The binder covers a mostly loop-built surface of an archaeal HIT domain-containing protein, where exposed phenylalanines sit among charged and polar side chains. It is a 63-residue minibinder with two helices. All structures and effects described here come from a prediction model, so real binding may differ.

Target sequence: MKIAFSSPSGPDACIFCKIVSRKEASHIIYEDEKHIAFLDAFPFSRGHTLVCPKQHGETIWDMNEAEIAELFKVASRVSRAVVASTGADGFRFVQNNGEAANQVVAHVHVHVIPVKMEDKGKFADRRRFSPEEMGEAAEAIRAEMPKR

Starting binder: MSERERQRAMLIYEYRSLTTHLEMFLSSYLSPEQKAEAEREVEEQQAIVVAEYEALGFESTEL

Helix 1 of the binder runs past the target's Phe42, Phe44 and Val104, while helix 2 covers target Phe123 and reaches Arg126 and Arg128. Each mutant is built on the working design, meaning the best one so far, and compared with it.

When it comes to His21Asn, predicted binding gets worse. The binder's His21, in helix 1, rests against target Phe44, Phe123 and Arg126. The smaller asparagine keeps the phenylalanines but loses Arg126, and binder Tyr13 stops nestling against target Asp40. A looser fit may be the cost in this setting.

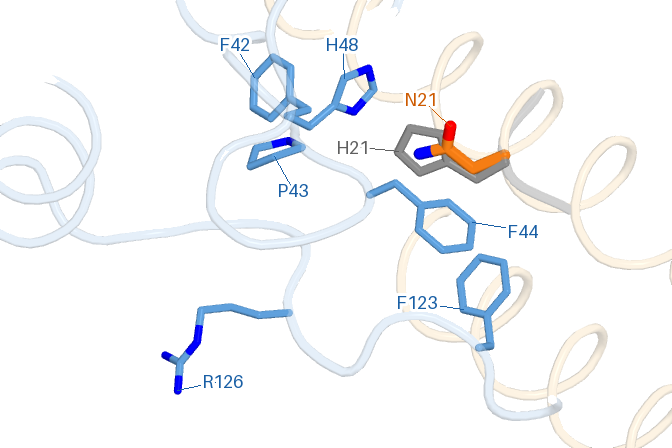
His21Asn near target Phe42, Phe44, Phe123 and Arg126, with the old side chain gray, the new one orange and target residues blue. These views use one predicted model apiece and draw its polar contacts as dashes; the text goes by what most predictions agree on, which may be fewer bonds.

By the model's reckoning, Glu14Asn is a much weaker binder. Glu14, also in helix 1, touches target Phe42 and forms a salt bridge with Arg128. The shorter, neutral asparagine keeps Phe42 and hydrogen-bonds to Arg126 instead, which seems a poor trade for losing Arg128 altogether.

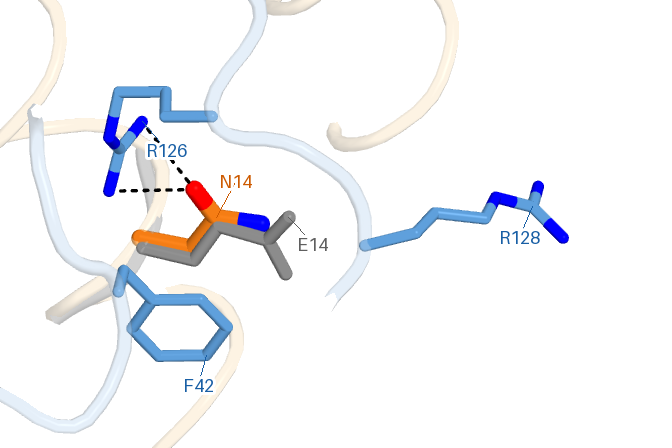
Glu14Asn with target Phe42, Arg126 and Arg128.

Combining His21Pro, Phe25Glu and Gln45Glu pushes predicted binding far down. The model can no longer place the binder reliably. Proline tends to break helices, and glutamate puts a charge where binder Phe25 lay against target Gly121, Lys122 and Phe123. Either could be responsible, as could the new charge beside target Arg126 at position 45.

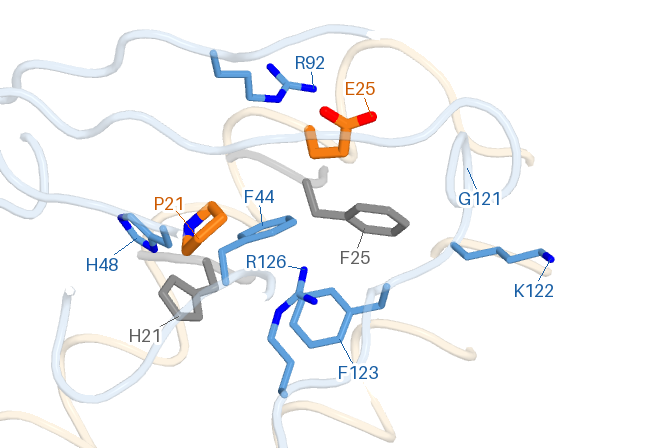
His21Pro and Phe25Glu laid onto the working design's pose, near target Phe44, Gly121, Lys122 and Phe123.

With Leu22Gln, Leu30Ala and Gln45Ile, modelled binding gets worse. Position 22 only grazes target Phe123 either way, and Ile45 keeps the contact with Arg126. In the binder's connecting loop, Ala30 loses leucine's hold on target Gly121, a plausible but unproven cause.

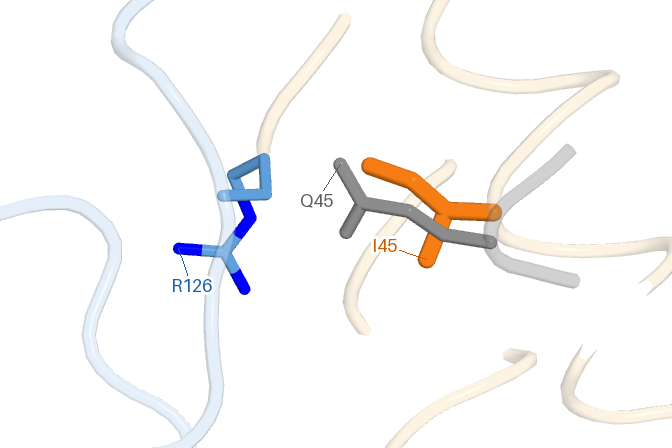
Gln45Ile beside target Arg126.

The mutant with Leu11Val, Ala38Ile and Glu41Asp is predicted to be far weaker. No dependable complex emerges. Leu11 hardly met the target, but Ala38 and Glu41 in helix 2 both lay against target Phe123. Isoleucine may crowd that ring, and all three replacements favor helices less than the originals.

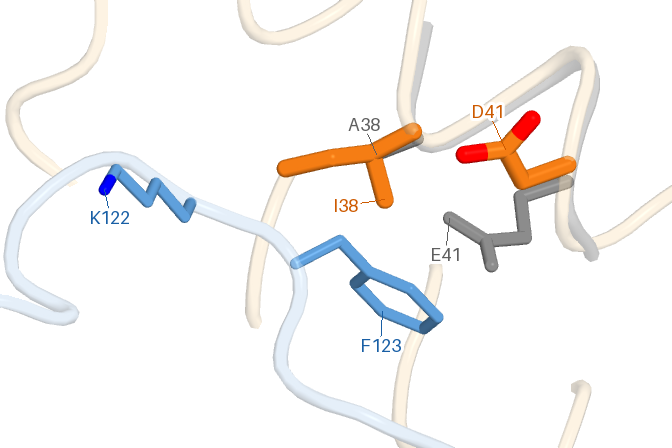
Ala38Ile and Glu41Asp laid onto the working design's pose, beside target Lys122 and Phe123.

Together, Glu14Tyr, His21Gln and Glu41Ser push expected binding downward. Gln21 keeps histidine's partners, and Ser41 swaps contact with target Phe123 for a hydrogen bond to its backbone. Tyr14 leans on target Phe42, Arg126 and Arg127 but leaves Arg128. Binder Glu52 also shifts from Arg128 to Arg127, and Gln34 lets go of Gly121, so the blame is hard to assign.

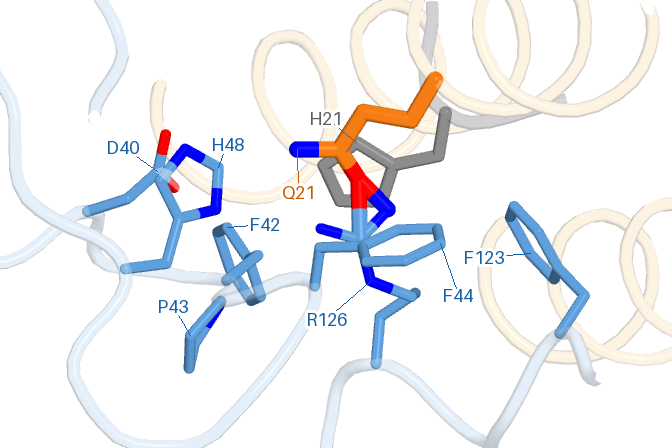
His21Gln among target Phe42, Phe44, Phe123 and Arg126.

As for Glu52Tyr, computed binding gets much worse. The binder's Glu52, late in helix 2, forms a salt bridge with target Arg128, and with tyrosine there the model finds no convincing arrangement. Since this is a lone change, it suggests that the negative charge helps anchor this end.

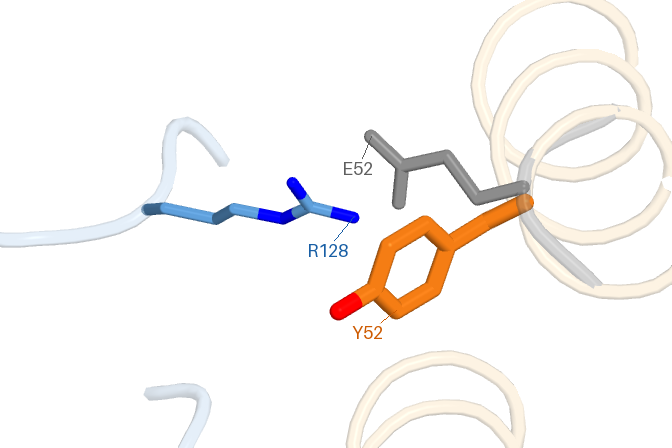
Glu52Tyr laid onto the working design's pose, beside target Arg128.

The model rates Arg6His with Glu14Phe and Thr20Val about level with the working design. His6 replaces a salt bridge to target Glu24 with a hydrogen bond, and Val20 touches Asn102 without threonine's backbone hydrogen bond. Phe14 loses the salt bridge but still lies against Phe42 and Arg128. Binder residues 17, 18 and 21 gain contact with Phe42, perhaps offsetting the losses. The working design stays unchanged.

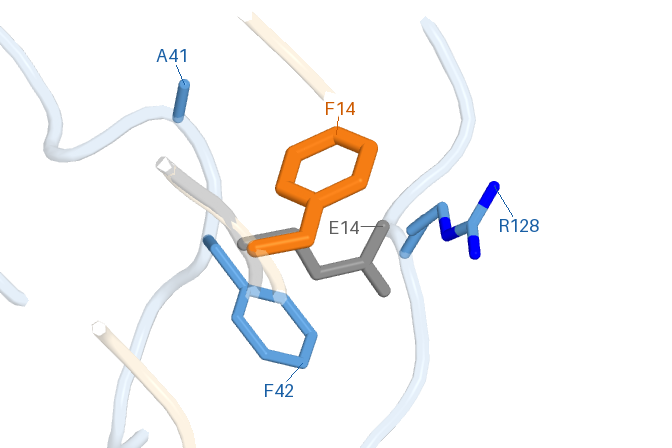
Glu14Phe with target Ala41, Phe42 and Arg128.

Basically, Arg6Asp with Phe25Tyr and Val42Ala lowers predicted binding. Tyr25 adds contact with target Phe44 and hydrogen bonds to the backbone of Gly121 and Lys122, while Ala42 still touches Phe123. Asp6, however, loses target Glu24, whose charge it now shares, and binder Met10 leaves Phe42. Those losses may outweigh the gains.

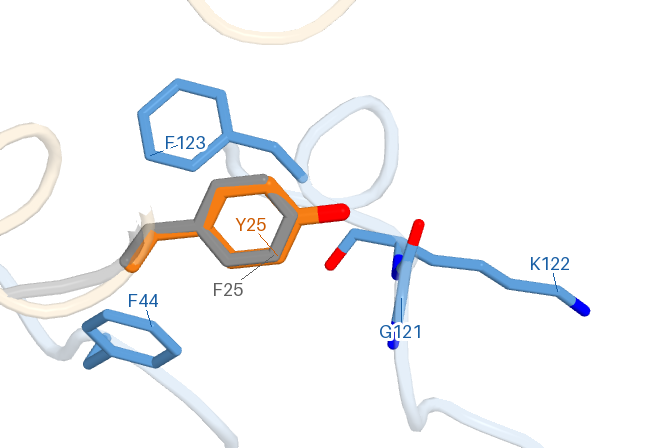
Phe25Tyr against target Phe44, Gly121, Lys122 and Phe123.

For Ala38Phe, modelled binding gets worse. The new ring reaches target Phe44 as well as Phe123, but binder Phe25 and Gln34 no longer lie snugly against Gly121. Extra bulk here probably wedges that target loop away.

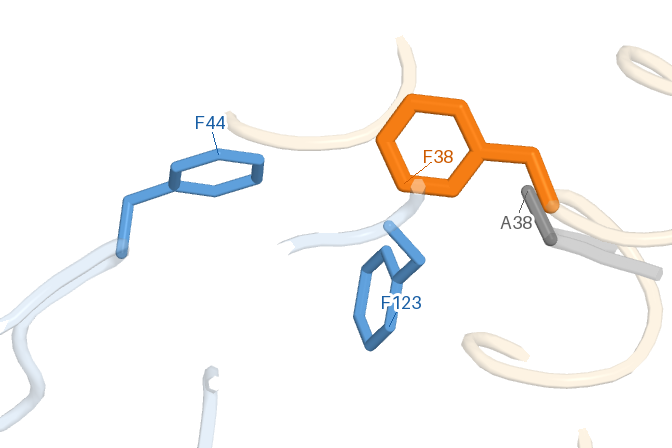
Ala38Phe beside target Phe44 and Phe123.

By the model's estimate, the mutant with Ser17Leu, Leu30Gln and Gln45Gly is a weaker binder. Leu17 gains target Phe42, where serine only brushed Val104. But Gln30 scarcely reaches Gly121, and Gly45 gives up Arg126 while putting a flexible residue into helix 2.

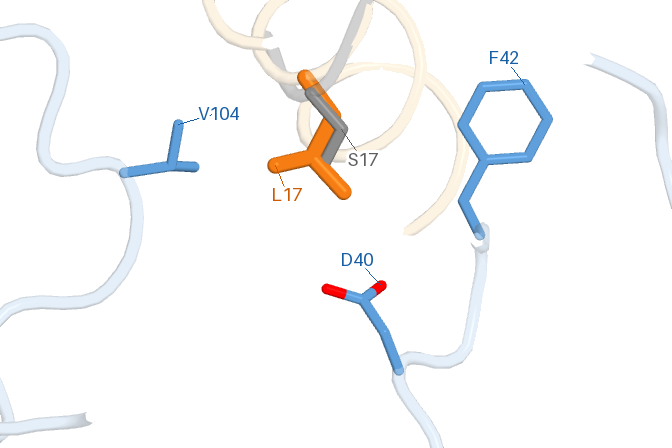
Ser17Leu near target Asp40, Phe42 and Val104.

Thr20Arg pushes predicted binding upward. Threonine, in helix 1, touched target Asn102 and hydrogen-bonded to its backbone. Arginine gives up that bond but keeps the touch, reaches His111 and forms a salt bridge with Asp40. Its length and positive charge apparently suit this recess, and binder Ser17 and Leu18 also settle against Phe42. This becomes the working design.

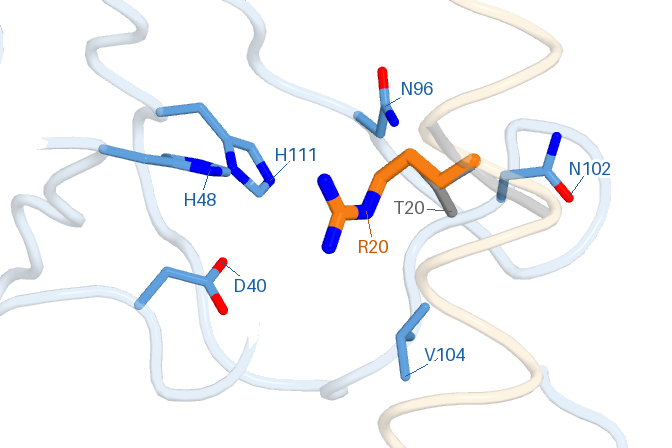
Thr20Arg with target Asp40, Asn102 and His111.

When it comes to Tyr13Trp, Leu22Pro and Glu52Asp, expected binding gets far worse. The binder's placement becomes uncertain. Tryptophan is bulkier than the tyrosine fitted among target Asp40, Phe42, Val104 and Val105, proline interrupts helix 1, and aspartate shortens the reach toward Arg128. Any of these could be enough.

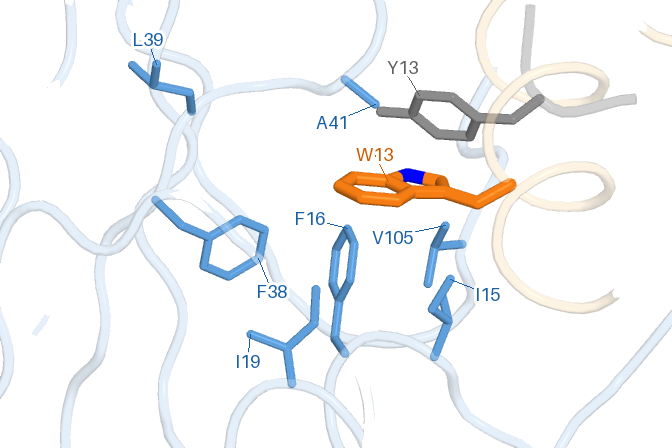
Tyr13Trp near target Ile15, Ala41 and Val105.

The model makes Ser28Met a much weaker binder. In the working design this loop serine only skims target Arg92, and methionine only skims Gly121. Binder Arg20 loses His111 and Met10 loses Ala41, but the contacts don't really explain so large a drop.

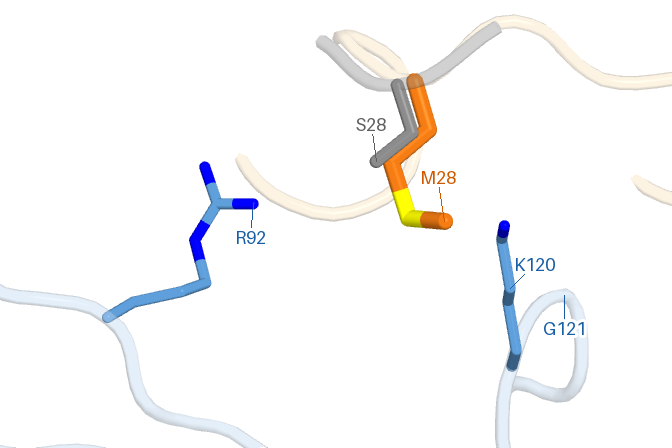
Ser28Met near target Arg92, Lys120 and Gly121.

Met1Arg with Arg6Phe and Glu14Tyr sends predicted binding sharply down. The model cannot settle on a binding mode. Met1 was peripheral, but Arg6 and Glu14 formed salt bridges with target Glu24 and Arg128. An earlier mutant lost both bridges at no net cost, so charge alone is unlikely to be the explanation.

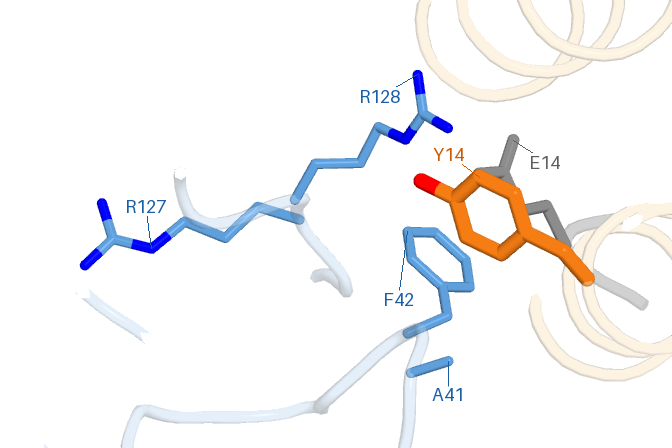
Glu14Tyr with target Phe42, Arg127 and Arg128.

With Tyr13Ile, His21Asn and Met24Ile, computed binding gets better. Ile13 gives up tyrosine's hydrogen bond to target Asp40 and adds Ile15 to its greasy neighbors Phe42, Val104 and Val105. Asn21 stays against Phe44 and Phe123 and hydrogen-bonds to the backbone of Phe42, as binder Arg20 now does too. Ile24 keeps Phe44 and trades Ile113 for Arg92, which also gains a hydrogen bond from binder Ser27.

His21Asn alone was unfavorable earlier, so its effect may depend on its neighbors, or the other changes may compensate. None can be credited individually, and all three go into the working design.

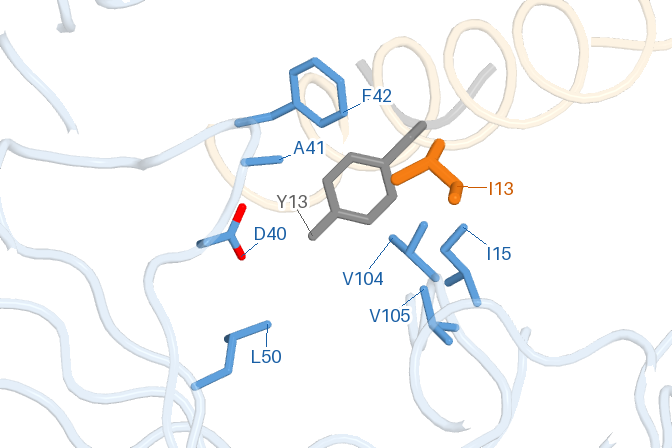
Tyr13Ile among target Ile15, Asp40, Phe42, Val104 and Val105.

By the model's reckoning, Arg16Lys is about as good as the working design. Both long, positive side chains lie against target Val104 from helix 1, so the hydrocarbon stem is probably what matters. Arg16 stays.

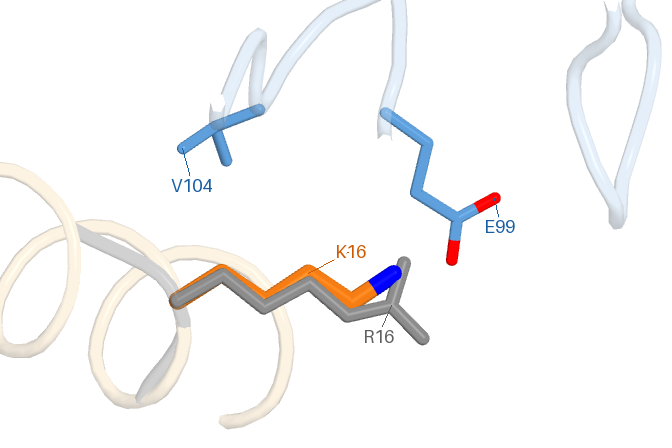
Arg16Lys near target Glu99 and Val104.

Combining Glu23Asp, Gln45Arg and Glu59Pro drives modelled binding far down. No trustworthy docking results. Aspartate may be too short for Glu23's hydrogen bond to target Asn102, and Arg45 brings positive charge to where glutamine touched target Arg127. Glu59, in the binder's tail, had no lasting contact to lose.

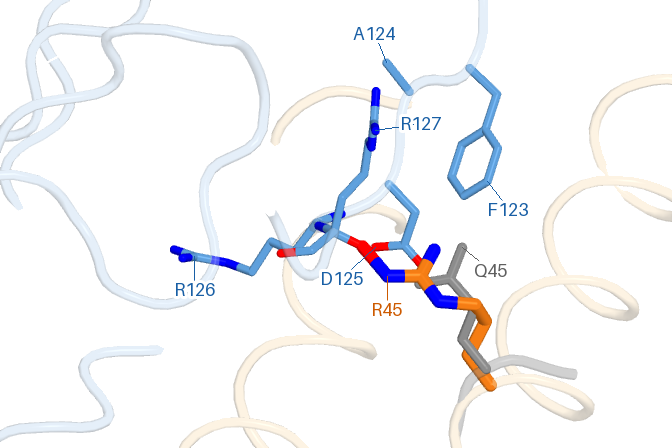
Gln45Arg beside target Phe123, Asp125, Arg126 and Arg127.

As for Gln34Glu, predicted binding stays about where it was. These similarly shaped side chains both rest on target Gly121 from helix 2, and the charge seems to matter little. Gln34 is kept.

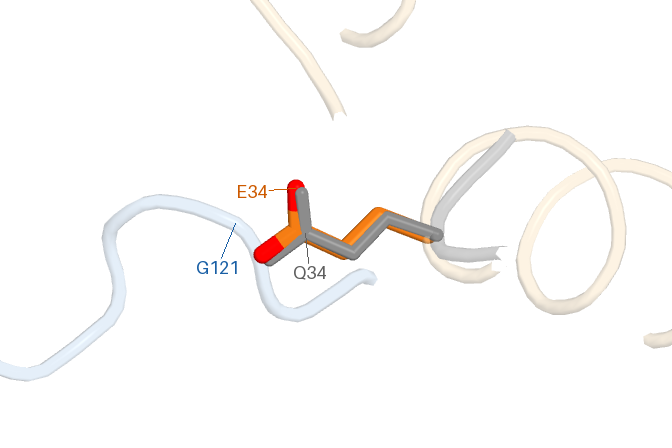
Gln34Glu beside target Gly121.

The best design overall carries Tyr13Ile, Thr20Arg, His21Asn and Met24Ile. It is predicted to bind far better than the starting binder, with a confidently modelled interface.

Final binder: MSERERQRAMLIIEYRSLTRNLEIFLSSYLSPEQKAEAEREVEEQQAIVVAEYEALGFESTEL

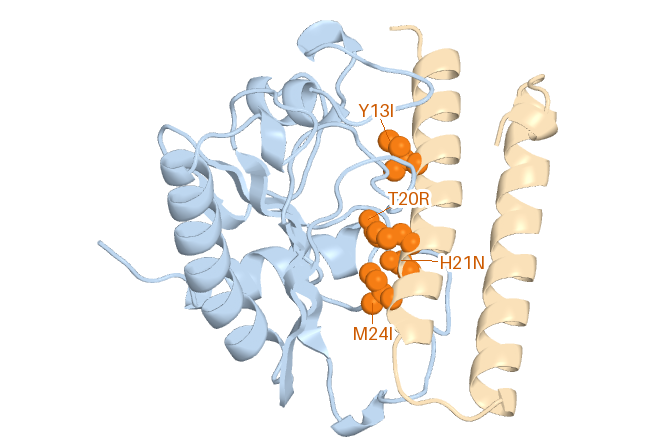
The final complex, with the target pale blue, the binder pale orange and the side chains that differ from the start as orange spheres.

The predictions favor a binder that covers the target's Phe42, Phe44 and Phe123 and pairs charges around them. The clearest single gain is a long, positive side chain at binder position 20 to reach target Asp40. Compact hydrophobic residues at 13 and 24 work as a set with an asparagine at 21 that hydrogen-bonds to the target backbone. An aromatic ring at 25 and a small residue at 38 suit the target's Gly121 to Phe123 loop. Facing the target's Arg127 and Arg128, the model favors glutamate at 52 and a side chain at 14 that keeps hold of Arg128, with glutamate the safest choice.

Conservative swaps at binder positions 16 and 34 look tolerated. The predictions argue against bulk at 38 and against replacing Ser28 with methionine. With less certainty, because these changes came in groups, they also discourage replacing Leu30, putting proline or glycine within the helices, and facing target charges with like charges.